Designing a minibinder against a DUF6984 domain-containing protein from Hyphomicrobiales

Target sequence: MVDSREHWREIDPGERALLMHLLRDDFQGRAEILEQMNSVEVMRVSPEGSLKLRTSGPVAEVKDSDAPSPRENDKIPVEGFYDDKTDSKNSFLSVAKIVRLALHVTDGRLSELEIYKEDGSTIVTDPYEIDLSRVHFY

Starting binder: MKEEILRIVNAFVDELDRLEKTGKYTDSSVKALTAYFYVKVKEYDPEFMEKLKEALKKVPRSDRKGYAEAVREVYRRNYL

Predicted complex (target, then binder):
Amino acid sequence: MVDSREHWREIDPGERALLMHLLRDDFQGRAEILEQMNSVEVMRVSPEGSLKLRTSGPVAEVKDSDAPSPRENDKIPVEGFYDDKTDSKNSFLSVAKIVRLALHVTDGRLSELEIYKEDGSTIVTDPYEIDLSRVHFY
Amino acid sequence: MKEEILRIVNAFVDELDRLEKTGKYTDSSVKALTAYFYVKVKEYDPEFMEKLKEALKKVPRSDRKGYAEAVREVYRRNYL
């Protein structure tokens, strides 16, 4: 019996590509997180494209990349971003256009790719179809 | 290259000011703006970008005036 409200599925190629891009640089626990990617399942949980993640494999010992996560037993070892403007003559450096990508690890396992825009507006450039060269790290 | 970097520096400082004046100067917004600022600077002068990172690590993001001054000082030391 499948719970109709929880639809875990295999990660698709666009989702895998973005996650692997976020994991490209070394950090404490990266080897274990990469192994977890072999079993990752996903569930889209927001219109912005945030993913709940679940995995098996080795537990990773990770650290926050910057400020501590406010969530219990959670770390954010990697954060990325991209500029969501597609046509703007005046948004040379506009924080309002930044889409944030935060990769959460809970109890040592991939748990969520959190995607949000700083100004809360609709994301125009799909994070799973973007040219990955446009995705930068903090 | 010097002129392009000055434009980017000025845009950064102006946007910091705008965020404060509109009540949107938060740790989150400044962190994002700073990261994007580094991306734009790196397109022209990666060494200068690294000097900016080193200087801004020493200044809390909450200190807008300190942040802006640190950026302008690094620019002056590097290009003037």

All structures and binding effects described here were predicted by computer, and none was measured in a laboratory.

1. The binder mutations Ala35Arg and Val39Ser had a strongly negative predicted effect. Ala35 had rested on the target's Phe81 and Tyr138, and Val39 on its Phe81 and His136. The mutant could not be placed reliably, so any explanation is tentative: arginine may have been too large, or serine too small and polar, for this aromatic patch. The start remained the working design.

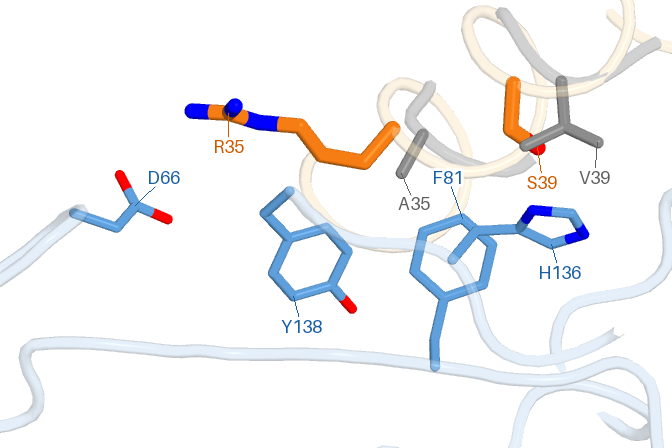
Ala35Arg and Val39Ser near target Phe81, His136 and Tyr138, with old side chains gray, new ones orange and target residues blue. Only one of the repeated predictions is pictured each time, with dashes for its possible hydrogen bonds; some don't hold up in repeat predictions, and the text doesn't count them.

2. With Val39Leu and Arg77Lys, the binder ranked higher, and both were kept. Leu39 lay against target His136 but lacked valine's contact with Phe81. Position 77, in helix 4, had no lasting target contact with either residue. A better hydrophobic fit at 39 was the likelier cause, though the mutations were not separated.

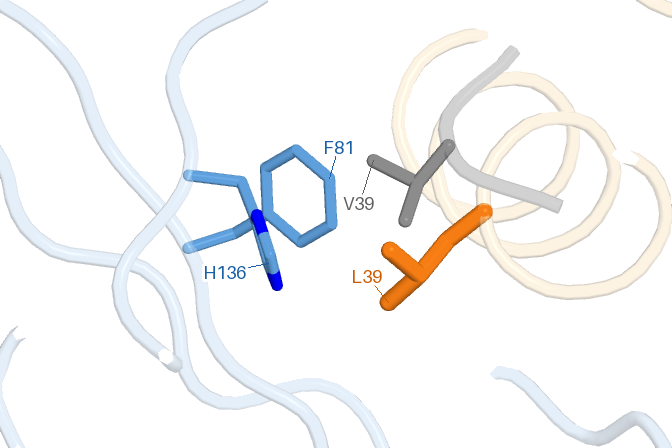
Val39Leu beside target Phe81 and His136.

3. Ala32Gly with Leu39Glu ranked lower than the working design. Ala32, in helix 2, had packed against target Arg100, whereas glycine only grazed Ile98, Arg100 and Tyr138. Glu39 reached target Phe81 and His136 but brought a charge to those rings. Either mutation could have hurt, and glycine also tends to destabilize helices.

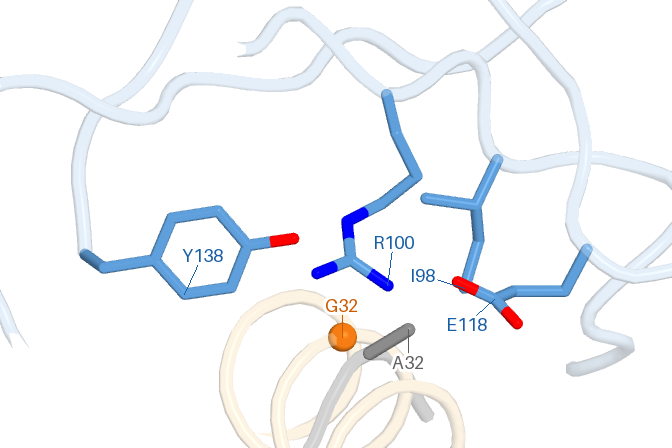
Ala32Gly near target Ile98, Arg100 and Tyr138.

4. The predicted effect of Ile8Phe and Leu39Gln was negative. In helix 1, position 8 switched from target Phe92 to Leu93, and the binder's Ala11 also lost Phe92. Gln39 touched target Phe81 and hydrogen-bonded to His136, but this evidently did not make up for the lost packing or the added polarity.

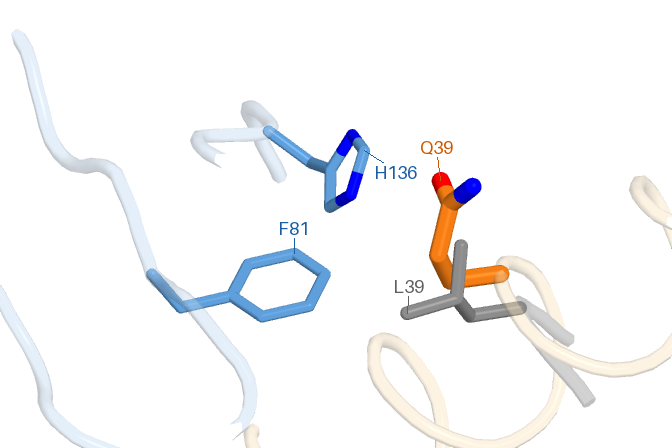
Leu39Gln beside target Phe81 and His136.

5. Leu39Val plus Tyr75Phe also ranked lower. Valine again contacted target Phe81 and His136, while the binder's Tyr36 lost target Lys97. Position 75 had no stable contact before or after. This second comparison with valine supported leucine at 39, although the contacts did not show why.

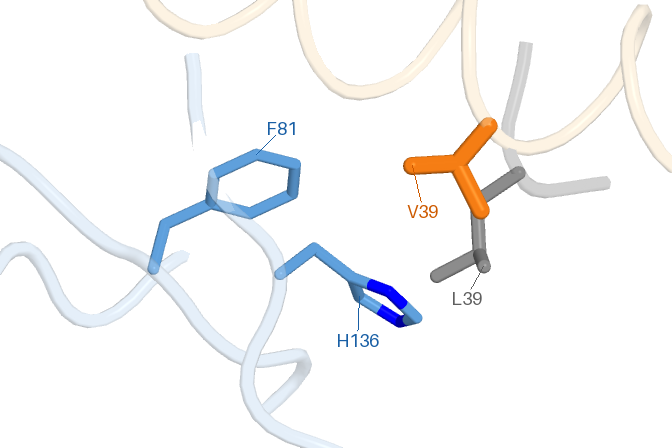
Leu39Val beside target Phe81 and His136.

6. On its own, Tyr36Leu had a positive predicted effect and joined the working design. Leucine gave up tyrosine's hydrogen bond to target Asp83 and its contact with Lys97, but still packed against Asp83, Leu93 and Ile98. The binder's Leu33 gained target Ser94. A smaller side chain may have let this loop settle closer to helix 2.

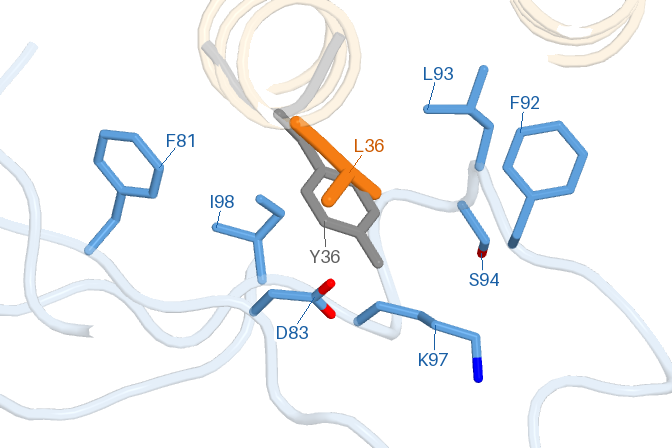
Tyr36Leu among target Asp83, Leu93, Lys97 and Ile98.

7. Ile8Leu and Ala35Phe together ranked far lower. Ile8 had contacted target Phe92, and Ala35 had faced Phe81 and Tyr138, but the mutant gave no trustworthy binding arrangement. Crowding at 35 seemed plausible, as with arginine, though Leu8 could have contributed.

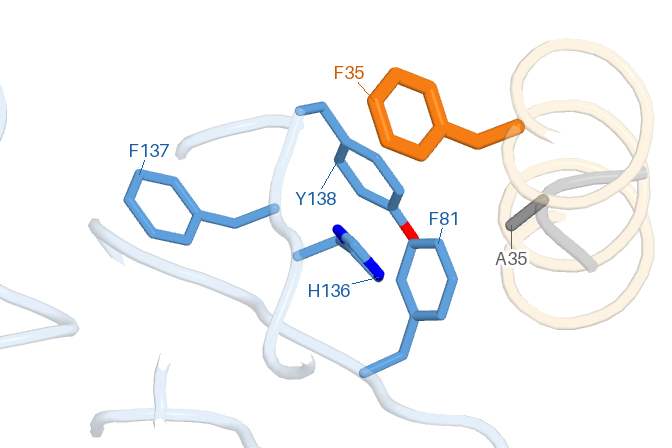
Ala35Phe near target Phe81 and Tyr138.

8. Leu36Asn with Lys40Gln left the ranking essentially unchanged and was not adopted. Asn36 lost target Asp83, kept Leu93 and Ile98, and hydrogen-bonded to the Ser94 backbone. Gln40 gave up lysine's salt bridge to target Asp83 while keeping Phe92 and adding Leu93. Gains and losses may have cancelled.

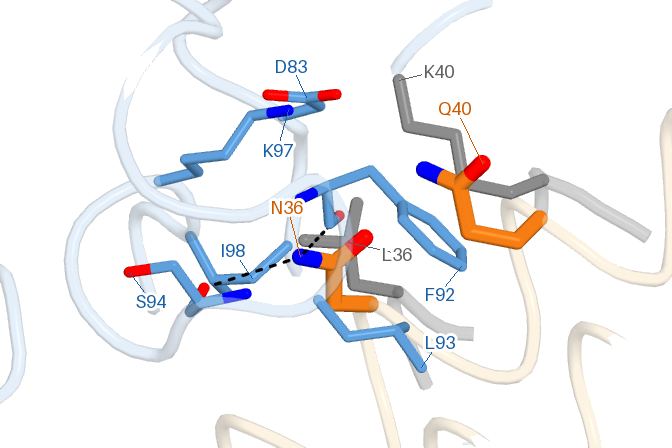
Leu36Asn and Lys40Gln near target Asp83, Phe92, Leu93 and Ser94.

9. For Ser28Tyr and Leu39Gln, the predicted effect was strongly negative. Ser28 had hydrogen-bonded to target Arg100 and Glu118, with a further backbone bond to Arg100. Tyrosine pressed against both but kept only a bond to Arg100. Gln39 traded packing on target Phe81 and His136 for a hydrogen bond to His136. The drop exceeded that of the earlier Gln39 design, hinting that the ring disrupted a compact polar site.

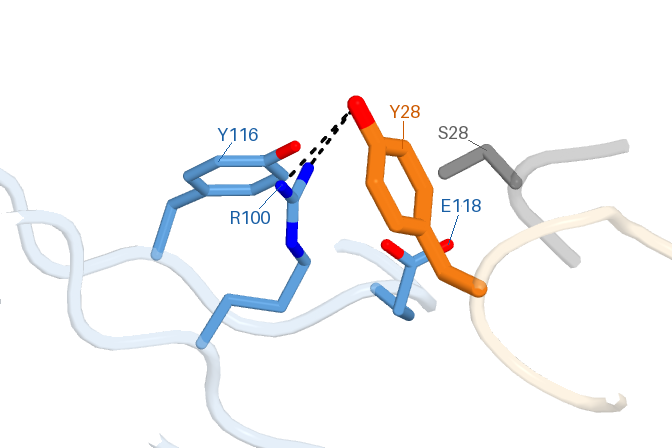
Ser28Tyr beside target Arg100 and Glu118.

10. A design carrying Ile8Phe and Ala11Lys ranked much lower. Phe8 still touched target Phe92, and Lys11 retained alanine's partners, Phe92 and Leu93, so the contacts explained little. Placing a charge against these hydrophobic loop residues may have been costly, as may the extra bulk at 8.

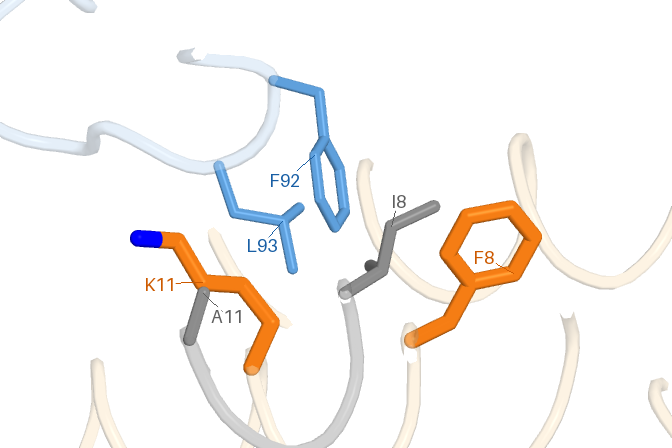
Ile8Phe and Ala11Lys against target Phe92 and Leu93.

11. Phe12Tyr and Lys31Leu lowered the ranking. Tyr12 contacted target Leu93 more fully than phenylalanine had. Leu31 packed against target Asp66 and Tyr138 but could not replace lysine's salt bridges to Asp66 and Glu79. Those bridges probably outweighed any repulsion between the lysine and nearby target Arg100.

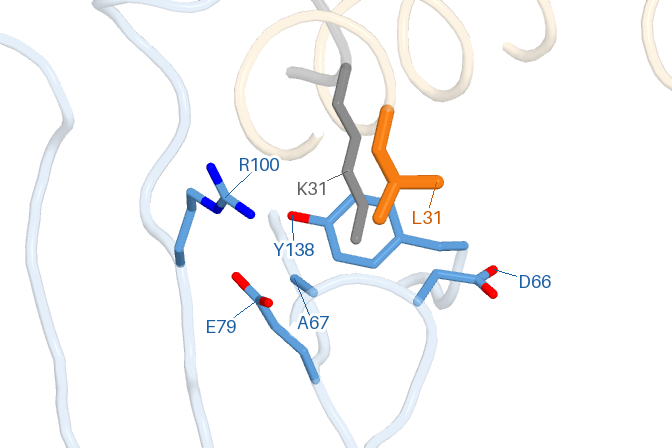
Lys31Leu near target Asp66, Glu79, Arg100 and Tyr138.

12. The pair Ala32Lys and Leu33Val had a large negative predicted effect. Lys32 left alanine's contact with target Ile98 and formed a salt bridge with Glu118, but sat close to the positively charged Arg100. Val33 exchanged target Leu93 and Ser94 for Val95. The binder's Ser28 lost its hydrogen bonds to Arg100 and Glu118, suggesting that the long lysine had intruded on that site.

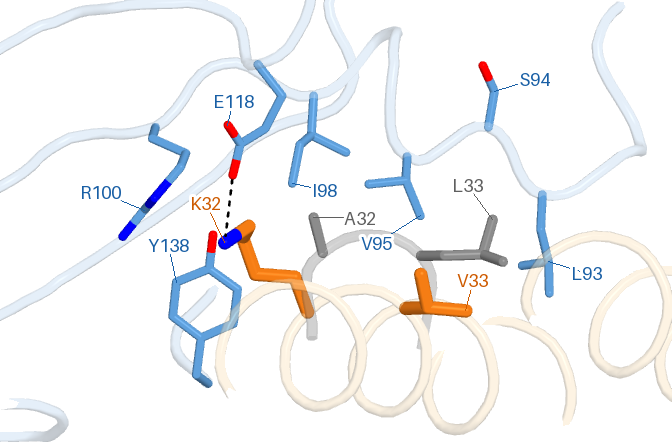
Ala32Lys and Leu33Val near target Leu93, Val95, Arg100 and Glu118.

13. Lys40Tyr with Lys42Arg ranked higher and became the working design. Tyr40 replaced the salt bridge to target Asp83 with a hydrogen bond, bonded to the Phe92 backbone, and packed against Asp83, Phe92 and Leu93. Position 42 went from no lasting contact to just brushing target His136. Tyrosine's combination of ring and hydroxyl was the more likely source of the gain.

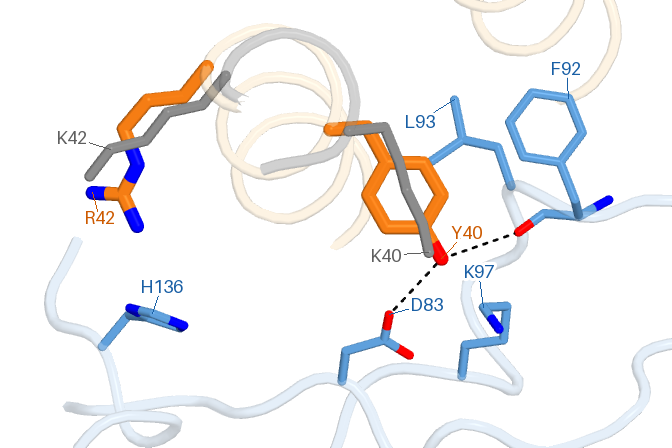
Lys40Tyr and Lys42Arg near target Asp83, Phe92, Leu93 and His136.

14. Introducing Leu33Tyr and Ala35Tyr sent the ranking sharply lower. Tyr33 kept target Val95 but swapped Leu93 and Ser94 for Ile98, while Tyr35 kept Phe81 and swapped Tyr138 for His136. The binder shifted on the target, and its Ser28 lost the bond to Glu118. The two rings were probably too bulky for the previous arrangement.

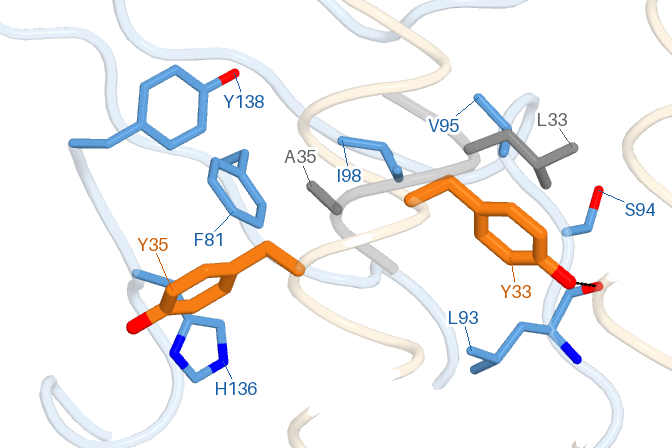
Leu33Tyr and Ala35Tyr near target Phe81, Val95, Ile98 and His136.

15. Leu19Phe and Arg42His had a negative predicted effect. Leu19 had sat against target Val95, which phenylalanine scarcely reached, and the binder's Phe12 and Glu15 lost target Leu93 and Ser94. His42 made fuller contact with target His136 than arginine had, but apparently could not offset the looser hold of helix 1.

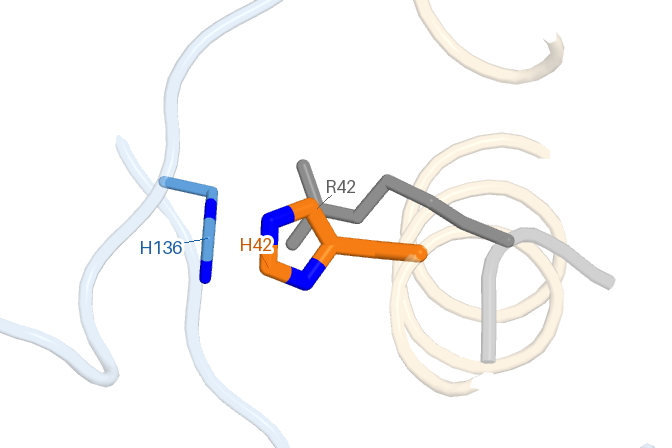
Arg42His beside target His136.

16. Tyr40Ile alone ranked far lower. Isoleucine kept only target Phe92, losing both hydrogen bonds and the packing against Asp83 and Leu93. The binder's Phe12, Glu15 and Leu19 also lost their contacts with the target loop. Hydrophobicity alone therefore seemed insufficient at 40.

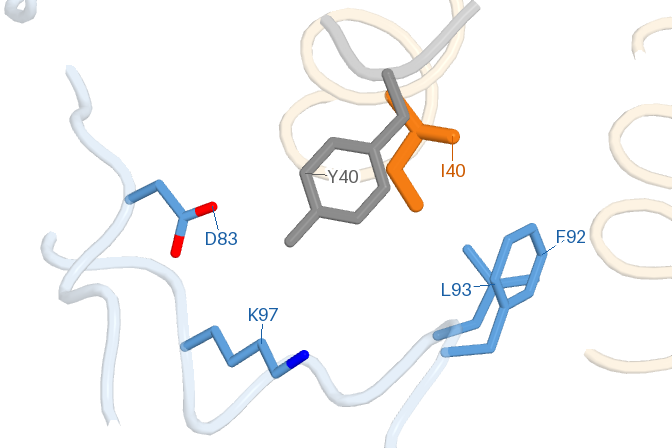
Tyr40Ile near target Asp83, Phe92 and Leu93.

The best binder overall was design 13, which carried Tyr36Leu, Val39Leu, Lys40Tyr, Lys42Arg and Arg77Lys. It ranked far higher than the start and had a confidently predicted interface.

Final binder: MKEEILRIVNAFVDELDRLEKTGKYTDSSVKALTALFYLYVREYDPEFMEKLKEALKKVPRSDRKGYAEAVREVYRKNYL

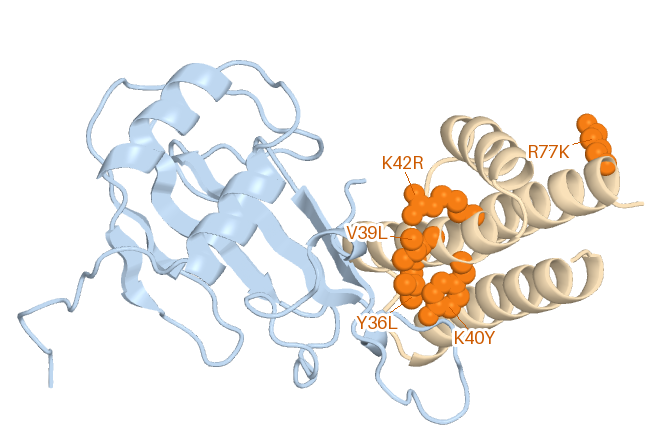
The final complex, with the target pale blue, the binder pale orange and side chains differing from the start as orange spheres.

The predictions favored a binder whose helix 2 carried most of the interface. Tyr40 bridged target Asp83 and the Phe92 loop, where isoleucine did poorly. Leucine suited position 36 better than tyrosine, although asparagine was tolerated alongside Gln40. Leucine was also preferred at 39, against target His136. Binder Ser28 supplied compact hydrogen bonding to target Arg100 and Glu118, and Lys31 a positive charge for Asp66 and Glu79. Alanine fitted binder positions 32 and 35, while Ile8, Ala11, Leu19 and Leu33 gave nonpolar cover to the target stretch from Phe92 to Val95.

The predictions argued against large side chains at binder positions 28, 32 and 35, glycine at 32, polar residues at 39, a charge at 11, and removing the charge at 31. These warnings all came from paired mutations, so they were less certain than the single-mutation results at 36 and 40.